# Designing a minibinder against a Dietzia DUF4352 protein

The target was a DUF4352 domain-containing protein from Dietzia.

Target sequence: MSAGEMIEQPAGKGGLIGCTGRDDCDLEFDVNSVSRHSCDSHSPEGDYELVRVEIEARARQEIAYPDALDVFNLGSWSALTDDGYTLRSLDVTANCPGSDYSLLMYGINAGEKVRNTIDFVVPTNVAKLQLQPAALDGGGWNWNITD

Starting minibinder: MIRHSAKFYRKARIIFKKEMPRLEKENPEVELTMDDKVEIYKEFLDTGLPLETVYFAVVERKNQ

Backbone model:
């Protein structure tokens, strides 16, 4: 059972959600990169920085677990600081070019494939970005933030 | 942002997905950037007010 388990993933890896068998899952996703980002149109103040996440997701046509389509909502994301604190309720910005927030706001439809680029506003001492969907009962995935 | 239950986030996103396109269609003279829509979404989550209320509040602030 993987409930409550956090899986550390390298860039280009993601996860499977809503599996009814070992190879039969409602949603497959990859987080292609998690990196510190900057752009001219948004300069976070103080001890904050932007972390850009690039995601690809694919939902199968027939969904066994409807909650699988909702896993990327804003409440599913958190950050882990370099001294071990979990920060929830992360802020986001759409001020930088190339961002697409449809996955956060609208989710994914059955049979759909989407790419999204999301800029999180986090404290500069954040080491990892985490995705902890409620459906996984405290478990999920995390990625180191790269430069 | 205020932390909410997982059930709240799911319901809020379902409402947003259904109603935001309707509000945009009903108010075609209102031009919203992606940043405006993200602002509406964040305020909707933070306040718990009806989405339509938040939509017009943000639109009104933009028009000042």
């Amino acid at each position: 059972m993987s409930a409550g388990e956090m899986i550390e993933q390298p860039a280009g890896k993601g996860g499977l959600i809503g599996c009814t068998g070992r190879d039969d899952c409602d949603l497959e996703f990859d987080v292609n990169s998690v990196s510190r980002h900057s752009c001219d149109s948004h300069s976070p103040e103080g001890d904050y920085e932007l972390v850009r996440v690039e995601i690809e997701a694919r939902a199968r046509q027939e969904i066994a677990y409807p909650d699988a389509l909702d896993v990327f909502n804003l409440g599913s994301w958190s950050a882990l600081t370099d001294d071990g604190y979990t920060l929830r309720s992360l802020d986001v910005t759409a001020n930088c070019p190339g961002s697409d927030y449809s996955l956060l706001m609208y989710g994914i439809n059955a049979g759909e494939k989407v790419r999204n680029t999301i800029d999180f506003v986090v404290p500069t001492n954040v080491a990892k970005l985490q995705l902890q969907p409620a459906a996984l009962d405290g478990g999920g995935w995390n990625w180191n933030i790269t430069d | 942002m205020i932390r909410h239950s997982a059930k709240f986030y799911r319901k809020a996103r379902i409402i947003f997905k259904k109603e935001m396109p309707r509000l945009e269609k009903e108010n075609p003279e209102v031009e919203l950037t992606m940043d405006d829509k993200v602002e509406i979404y964040k305020e909707f989550l933070d306040t718990g007010l009806p989405l339509e209320t938040v939509y017009f509040a943000v639109v009104e602030r933009k028009n000042q």

All structures and binding outcomes described here came from computational prediction, not from experiment.

Round 1. I15T and V38I were introduced together. Binder Ile15, in helix 1, had no lasting target contact, while Val38, in helix 2, lay against target Ala94, Tyr101 and Met105. The variant was predicted to bind better and became the parent sequence. Thr15 stayed off the interface, and Ile38 traded Ala94 for Val92. The larger side chain may have filled this hydrophobic patch better, though neither replacement was tested alone.

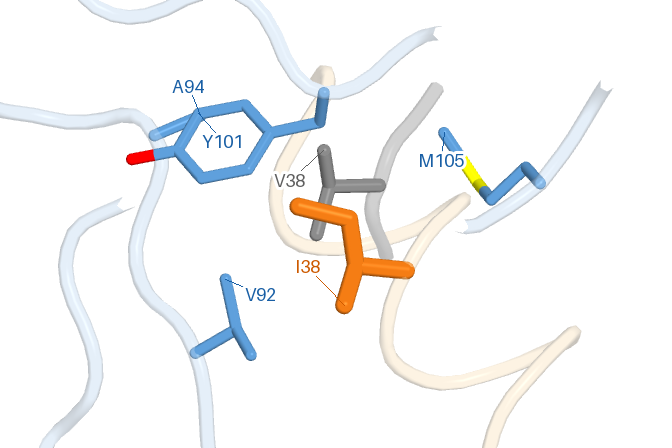
V38I beside target Val92, Ala94, Tyr101 and Met105, with the old side chain gray, the new one orange and target residues blue. In every panel, a dashed line is a polar contact in that particular model; the discussion ignores those that don't recur across predictions.

Round 2. M34P replaced a methionine at the start of helix 2 that touched target Ala94. Following M34P, the binder was expected to bind more tightly, and the replacement was kept. Pro34 rested against target Tyr101. Proline suits both the first turn of a helix and an aromatic neighbor, which may explain the gain.

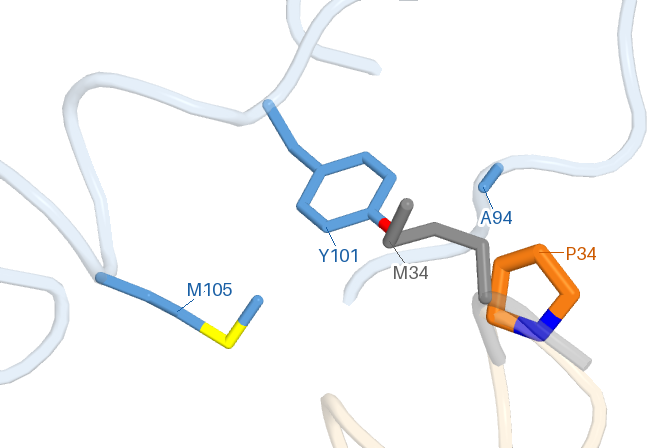
M34P with target Ala94, Tyr101 and Met105.

Round 3. S5F and I38P changed a loop serine that grazed target Ala134 and the isoleucine facing target Val92, Tyr101 and Met105. The variant lost predicted affinity and was discarded. Both new residues kept those neighbors, but binder Arg10 lost a backbone hydrogen bond with target Asp70. Proline this far into a helix could have strained it, although S5F may also have contributed.

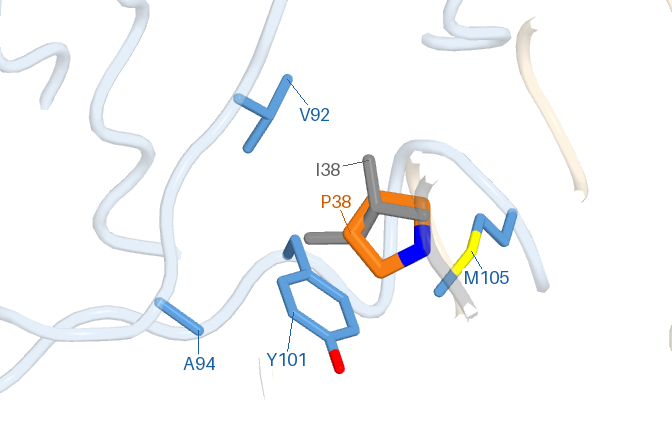
I38P with target Val92, Ala94, Tyr101 and Met105.

Round 4. R3K was paired with R13H. Binder Arg3 lay against the like-charged target Arg88. Arg13, in helix 1, formed a salt bridge with target Asp70, hydrogen-bonded to the Tyr106 backbone and touched Met105 and Gly107. Compared with the parent sequence, the pair was predicted to reduce affinity and was dropped. The binder shifted, Lys3 only brushed target Thr86, and His13 hydrogen-bonded to Asp70 without a salt bridge. Histidine probably lacked arginine's reach and charge.

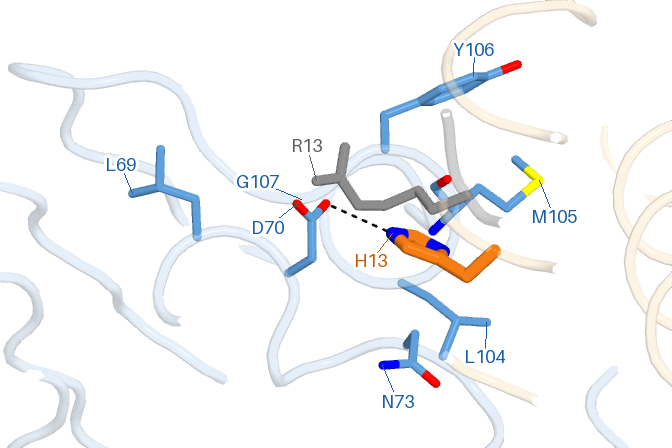
R13H with target Asp70, Asn73, Met105, Tyr106 and Gly107.

Round 5. Y9M replaced a helix 1 tyrosine that touched target Asn73, Gly75 and Ala134 and made a backbone hydrogen bond with Asn73. When it was introduced, the modelled complex was about as tight, and the parent sequence stood. Met9 gave up Ala134 but kept the other interactions, suggesting that the aromatic ring was dispensable.

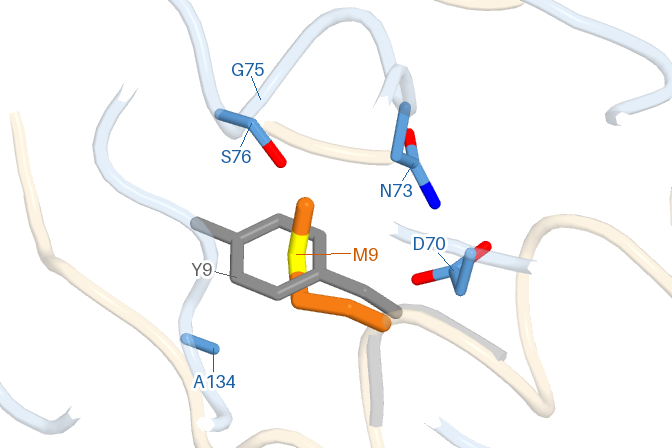
Y9M with target Asn73, Gly75 and Ala134.

Round 6. A6L and Y9D both altered helix 1, where Ala6 nestled against target Asp67, Ala134 and Ala135, and Tyr9 against Asn73, Gly75 and Ala134. The variant was predicted to bind far worse and was rejected. It could not be placed reliably on the target. Leucine may have been too bulky, or aspartate unwelcome near target Asp70.

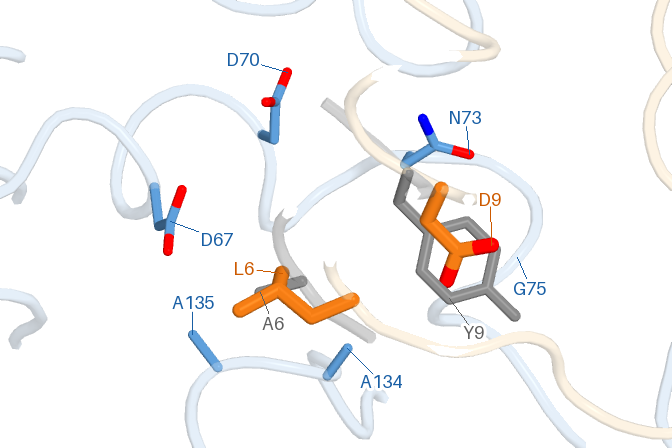
A6L and Y9D with target Asp67, Asp70, Asn73, Gly75, Ala134 and Ala135.

Round 7. A6L was next combined with R10F. Near binder Ala6, Arg10 touched target Pro66 and Asp70 and formed a salt bridge with Asp67. Following these replacements, the binder was expected to bind much less tightly, so neither was kept. No dependable binding mode emerged. Phenylalanine could not pair with Asp67, but the recurrence of A6L also made crowding at position 6 plausible.

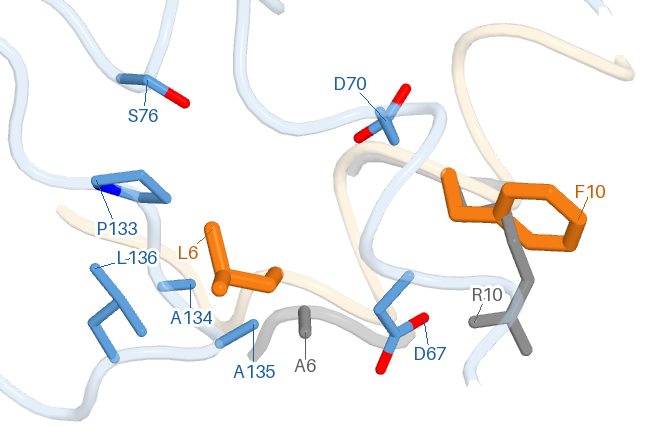
A6L and R10F, overlaid on the parent's pose, with target Asp67, Asp70, Ala134 and Ala135.

Round 8. D35N changed a helix 2 aspartate that hydrogen-bonded to target Thr93, Asn95 and the Ala94 backbone. The variant roughly kept the parent's predicted affinity and was not adopted. Asn35 lost Thr93 but retained the other bonds, so hydrogen bonding seemed to matter more here than charge.

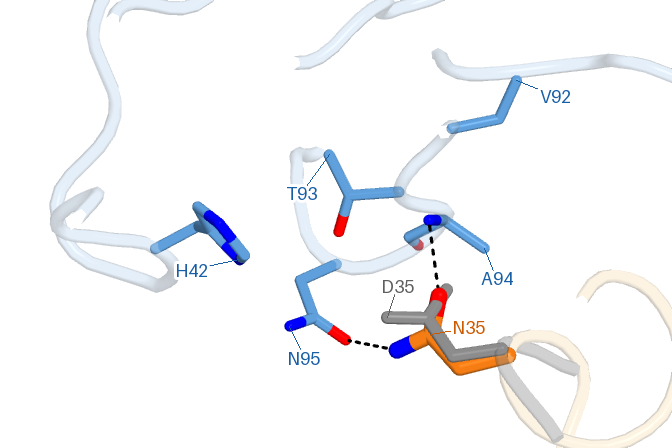
D35N with target Thr93, Ala94 and Asn95.

Round 9. K37L and A57L replaced a helix 2 lysine that skimmed target Met105 and a helix 3 alanine away from the interface. Compared with the parent sequence, they were predicted to enhance affinity, and both were carried forward. Leu37 lightly touched target Tyr101 and Met105, while Leu57 made no lasting target contact. These contacts explained little, though either leucine might have steadied the fold.

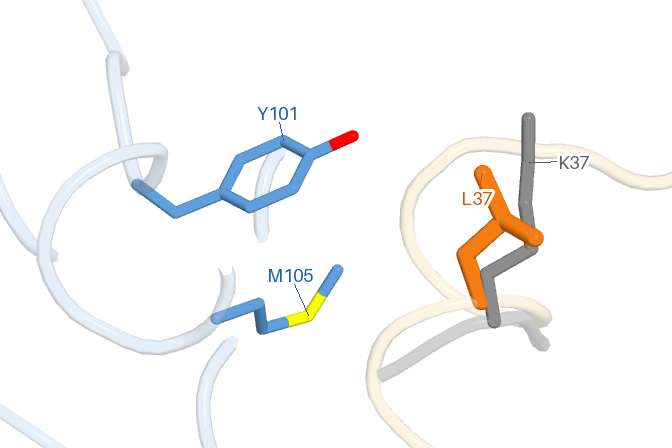
K37L with target Tyr101 and Met105.

Round 10. Y9M was combined with P21A. Binder Tyr9 still met target Asn73, Gly75 and Ala134, whereas Pro21, in helix 1, lay off the interface. When both were introduced, the modelled complex was far weaker, and they were set aside. Met9 touched only Asn73, and binder Arg13 lost target Met105 and Gly107. Given round 5, the likelier cause was P21A, which may have altered the shape of the helix.

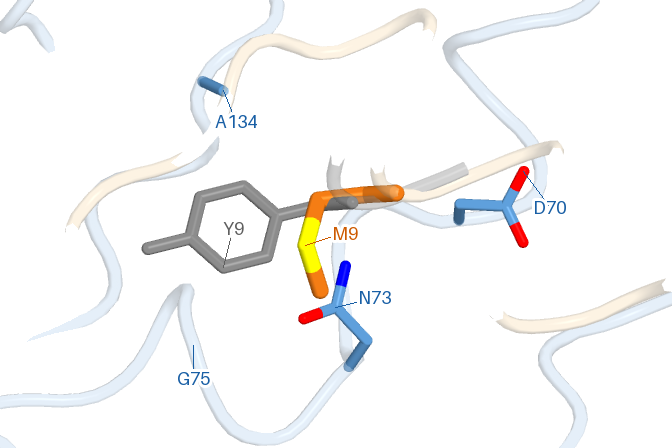
Y9M with target Asp70, Asn73, Gly75 and Ala134.

Round 11. Y9M was tried alone on the current parent sequence, replacing the same tyrosine beside target Asn73, Gly75 and Ala134. The variant was predicted to bind about as well and was not retained. Met9 held on to Asn73 and Gly75. This tied the loss in round 10 to P21A, alone or in combination.

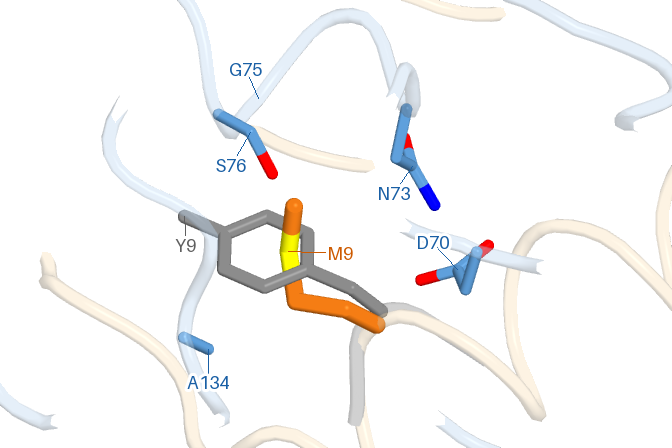
Y9M with target Asn73, Gly75, Ser76 and Ala134.

Round 12. Y9R and I38S changed the binder's tyrosine beside target Asn73 and Gly75 and its isoleucine against target Val92 and Tyr101. Following these replacements, the binder was expected to bind far less tightly, and the parent sequence remained. The position of the binder became uncertain. Serine probably left the hydrophobic patch unfilled, and arginine may have suited its uncharged neighbors poorly.

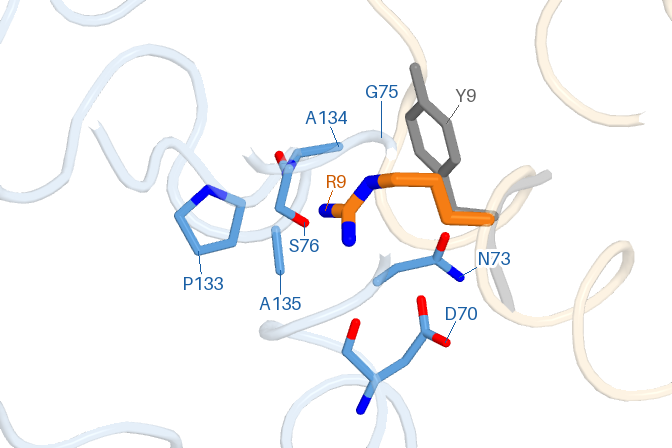
Y9R, overlaid on the parent's pose, with target Asp70, Asn73, Gly75 and Ala134.

Round 13. F8E accompanied Y9M in helix 1. Binder Phe8 had no steady target contact, while Tyr9 touched target Asn73, Gly75 and Ala134. The variant gained predicted affinity and became the parent sequence. Met9 behaved as in round 11, and Glu8 stayed clear of the target. Since Y9M alone was neutral, F8E probably made the difference, perhaps by giving an exposed position a charge that could pair with nearby basic binder residues.

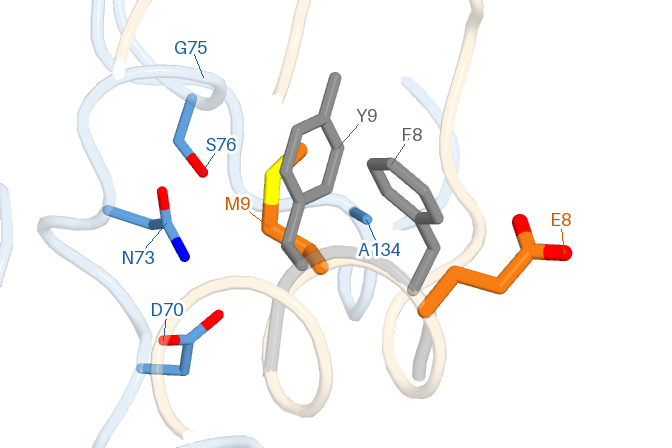
Y9M and F8E with target Asp70, Asn73, Gly75 and Ala134.

Round 14. K7Q and P34R replaced a helix 1 lysine that grazed target Asp67 and the proline resting against target Tyr101. Compared with the parent sequence, they were predicted to reduce affinity sharply and were discarded. No trustworthy complex was obtained. Losing the proline that helped in round 2 was a plausible cause, though K7Q also removed a positive charge near an aspartate.

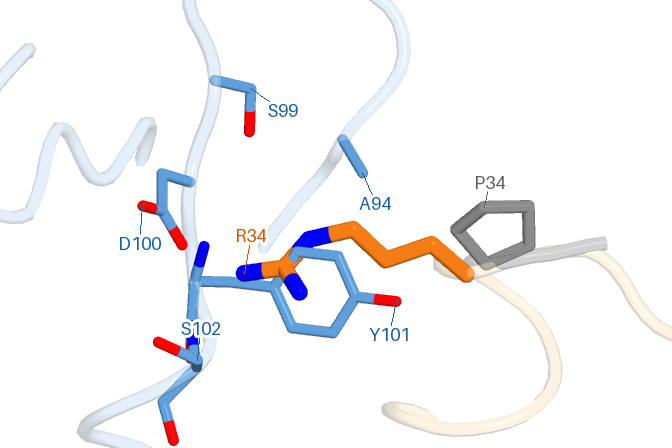
P34R, overlaid on the parent's pose, with target Ala94, Asp100 and Tyr101.

Round 15. R13K was paired with K42F. Binder Arg13 linked target Asp70 to the Tyr106 backbone. Lys42, in helix 2, formed a salt bridge with target Asp91, hydrogen-bonded to Ser89 and touched Leu74 and Leu90. When both were replaced, the modelled complex was much weaker, and neither replacement was kept. Its geometry was too uncertain to interpret. Lysine may not have reproduced arginine's bridging, and phenylalanine offered Asp91 no partner.

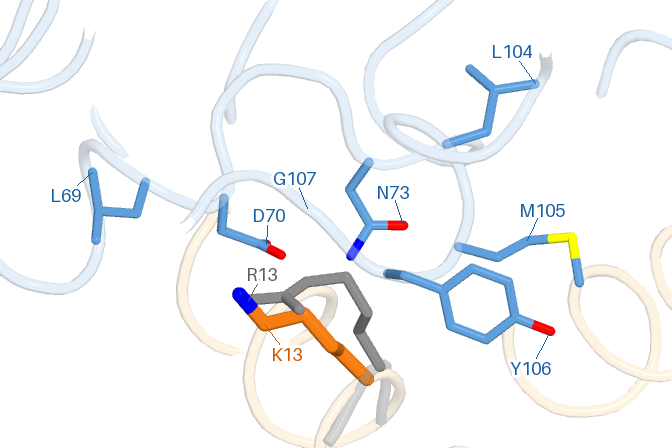
R13K, overlaid on the parent's pose, with target Asp70, Met105, Tyr106 and Gly107.

Round 16. R10Y and I38L changed the arginine paired with target Asp67 and the isoleucine against target Val92, Tyr101 and Met105. The variant was predicted to bind far worse and was rejected. It had no convincing placement on the target. As in round 7, an aromatic residue at position 10 could not supply the salt bridge, and leucine's different branching may also have fitted poorly.

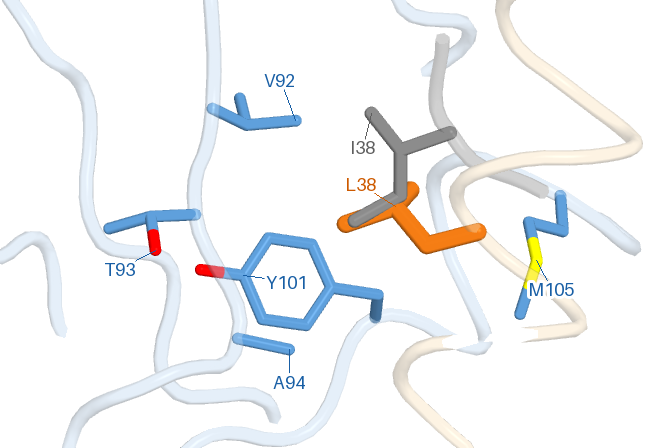
I38L with target Val92, Ala94, Tyr101 and Met105.

The best design came from round 13 and carried F8E, Y9M, I15T, M34P, K37L, V38I and A57L. It had a confidently modelled interface and was predicted to bind far better than the starting minibinder.

Final sequence: MIRHSAKEMRKARITFKKEMPRLEKENPEVELTPDDLIEIYKEFLDTGLPLETVYFLVVERKNQ

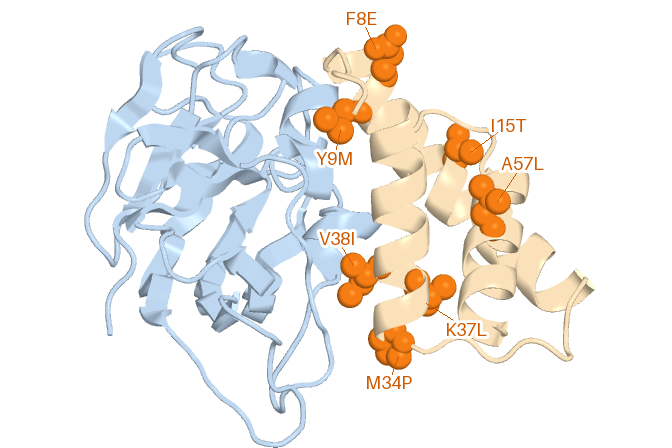
The final complex, with the target pale blue, the binder pale orange and side chains that differ from the start as orange spheres.

For this target, the predictions favored a binder that met acidic residues with positive charges: Arg10 for target Asp67, Arg13 for Asp70 and Lys42 for Asp91. The target's hydrophobic patch of Val92, Tyr101 and Met105 suited binder Ile38, with Pro34 against Tyr101. Binder position 35 accepted aspartate or asparagine for hydrogen bonding, and position 9 accepted tyrosine or methionine. Away from the interface, the predictions favored Glu8 and keeping Pro21.

The predictions disfavored bulk at binder position 6, charge at 9, aromatics at 10 or 42, histidine or lysine at 13, arginine at 34, and proline, serine or leucine at 38. Each was tested only alongside another replacement, so these cautions remain inferences.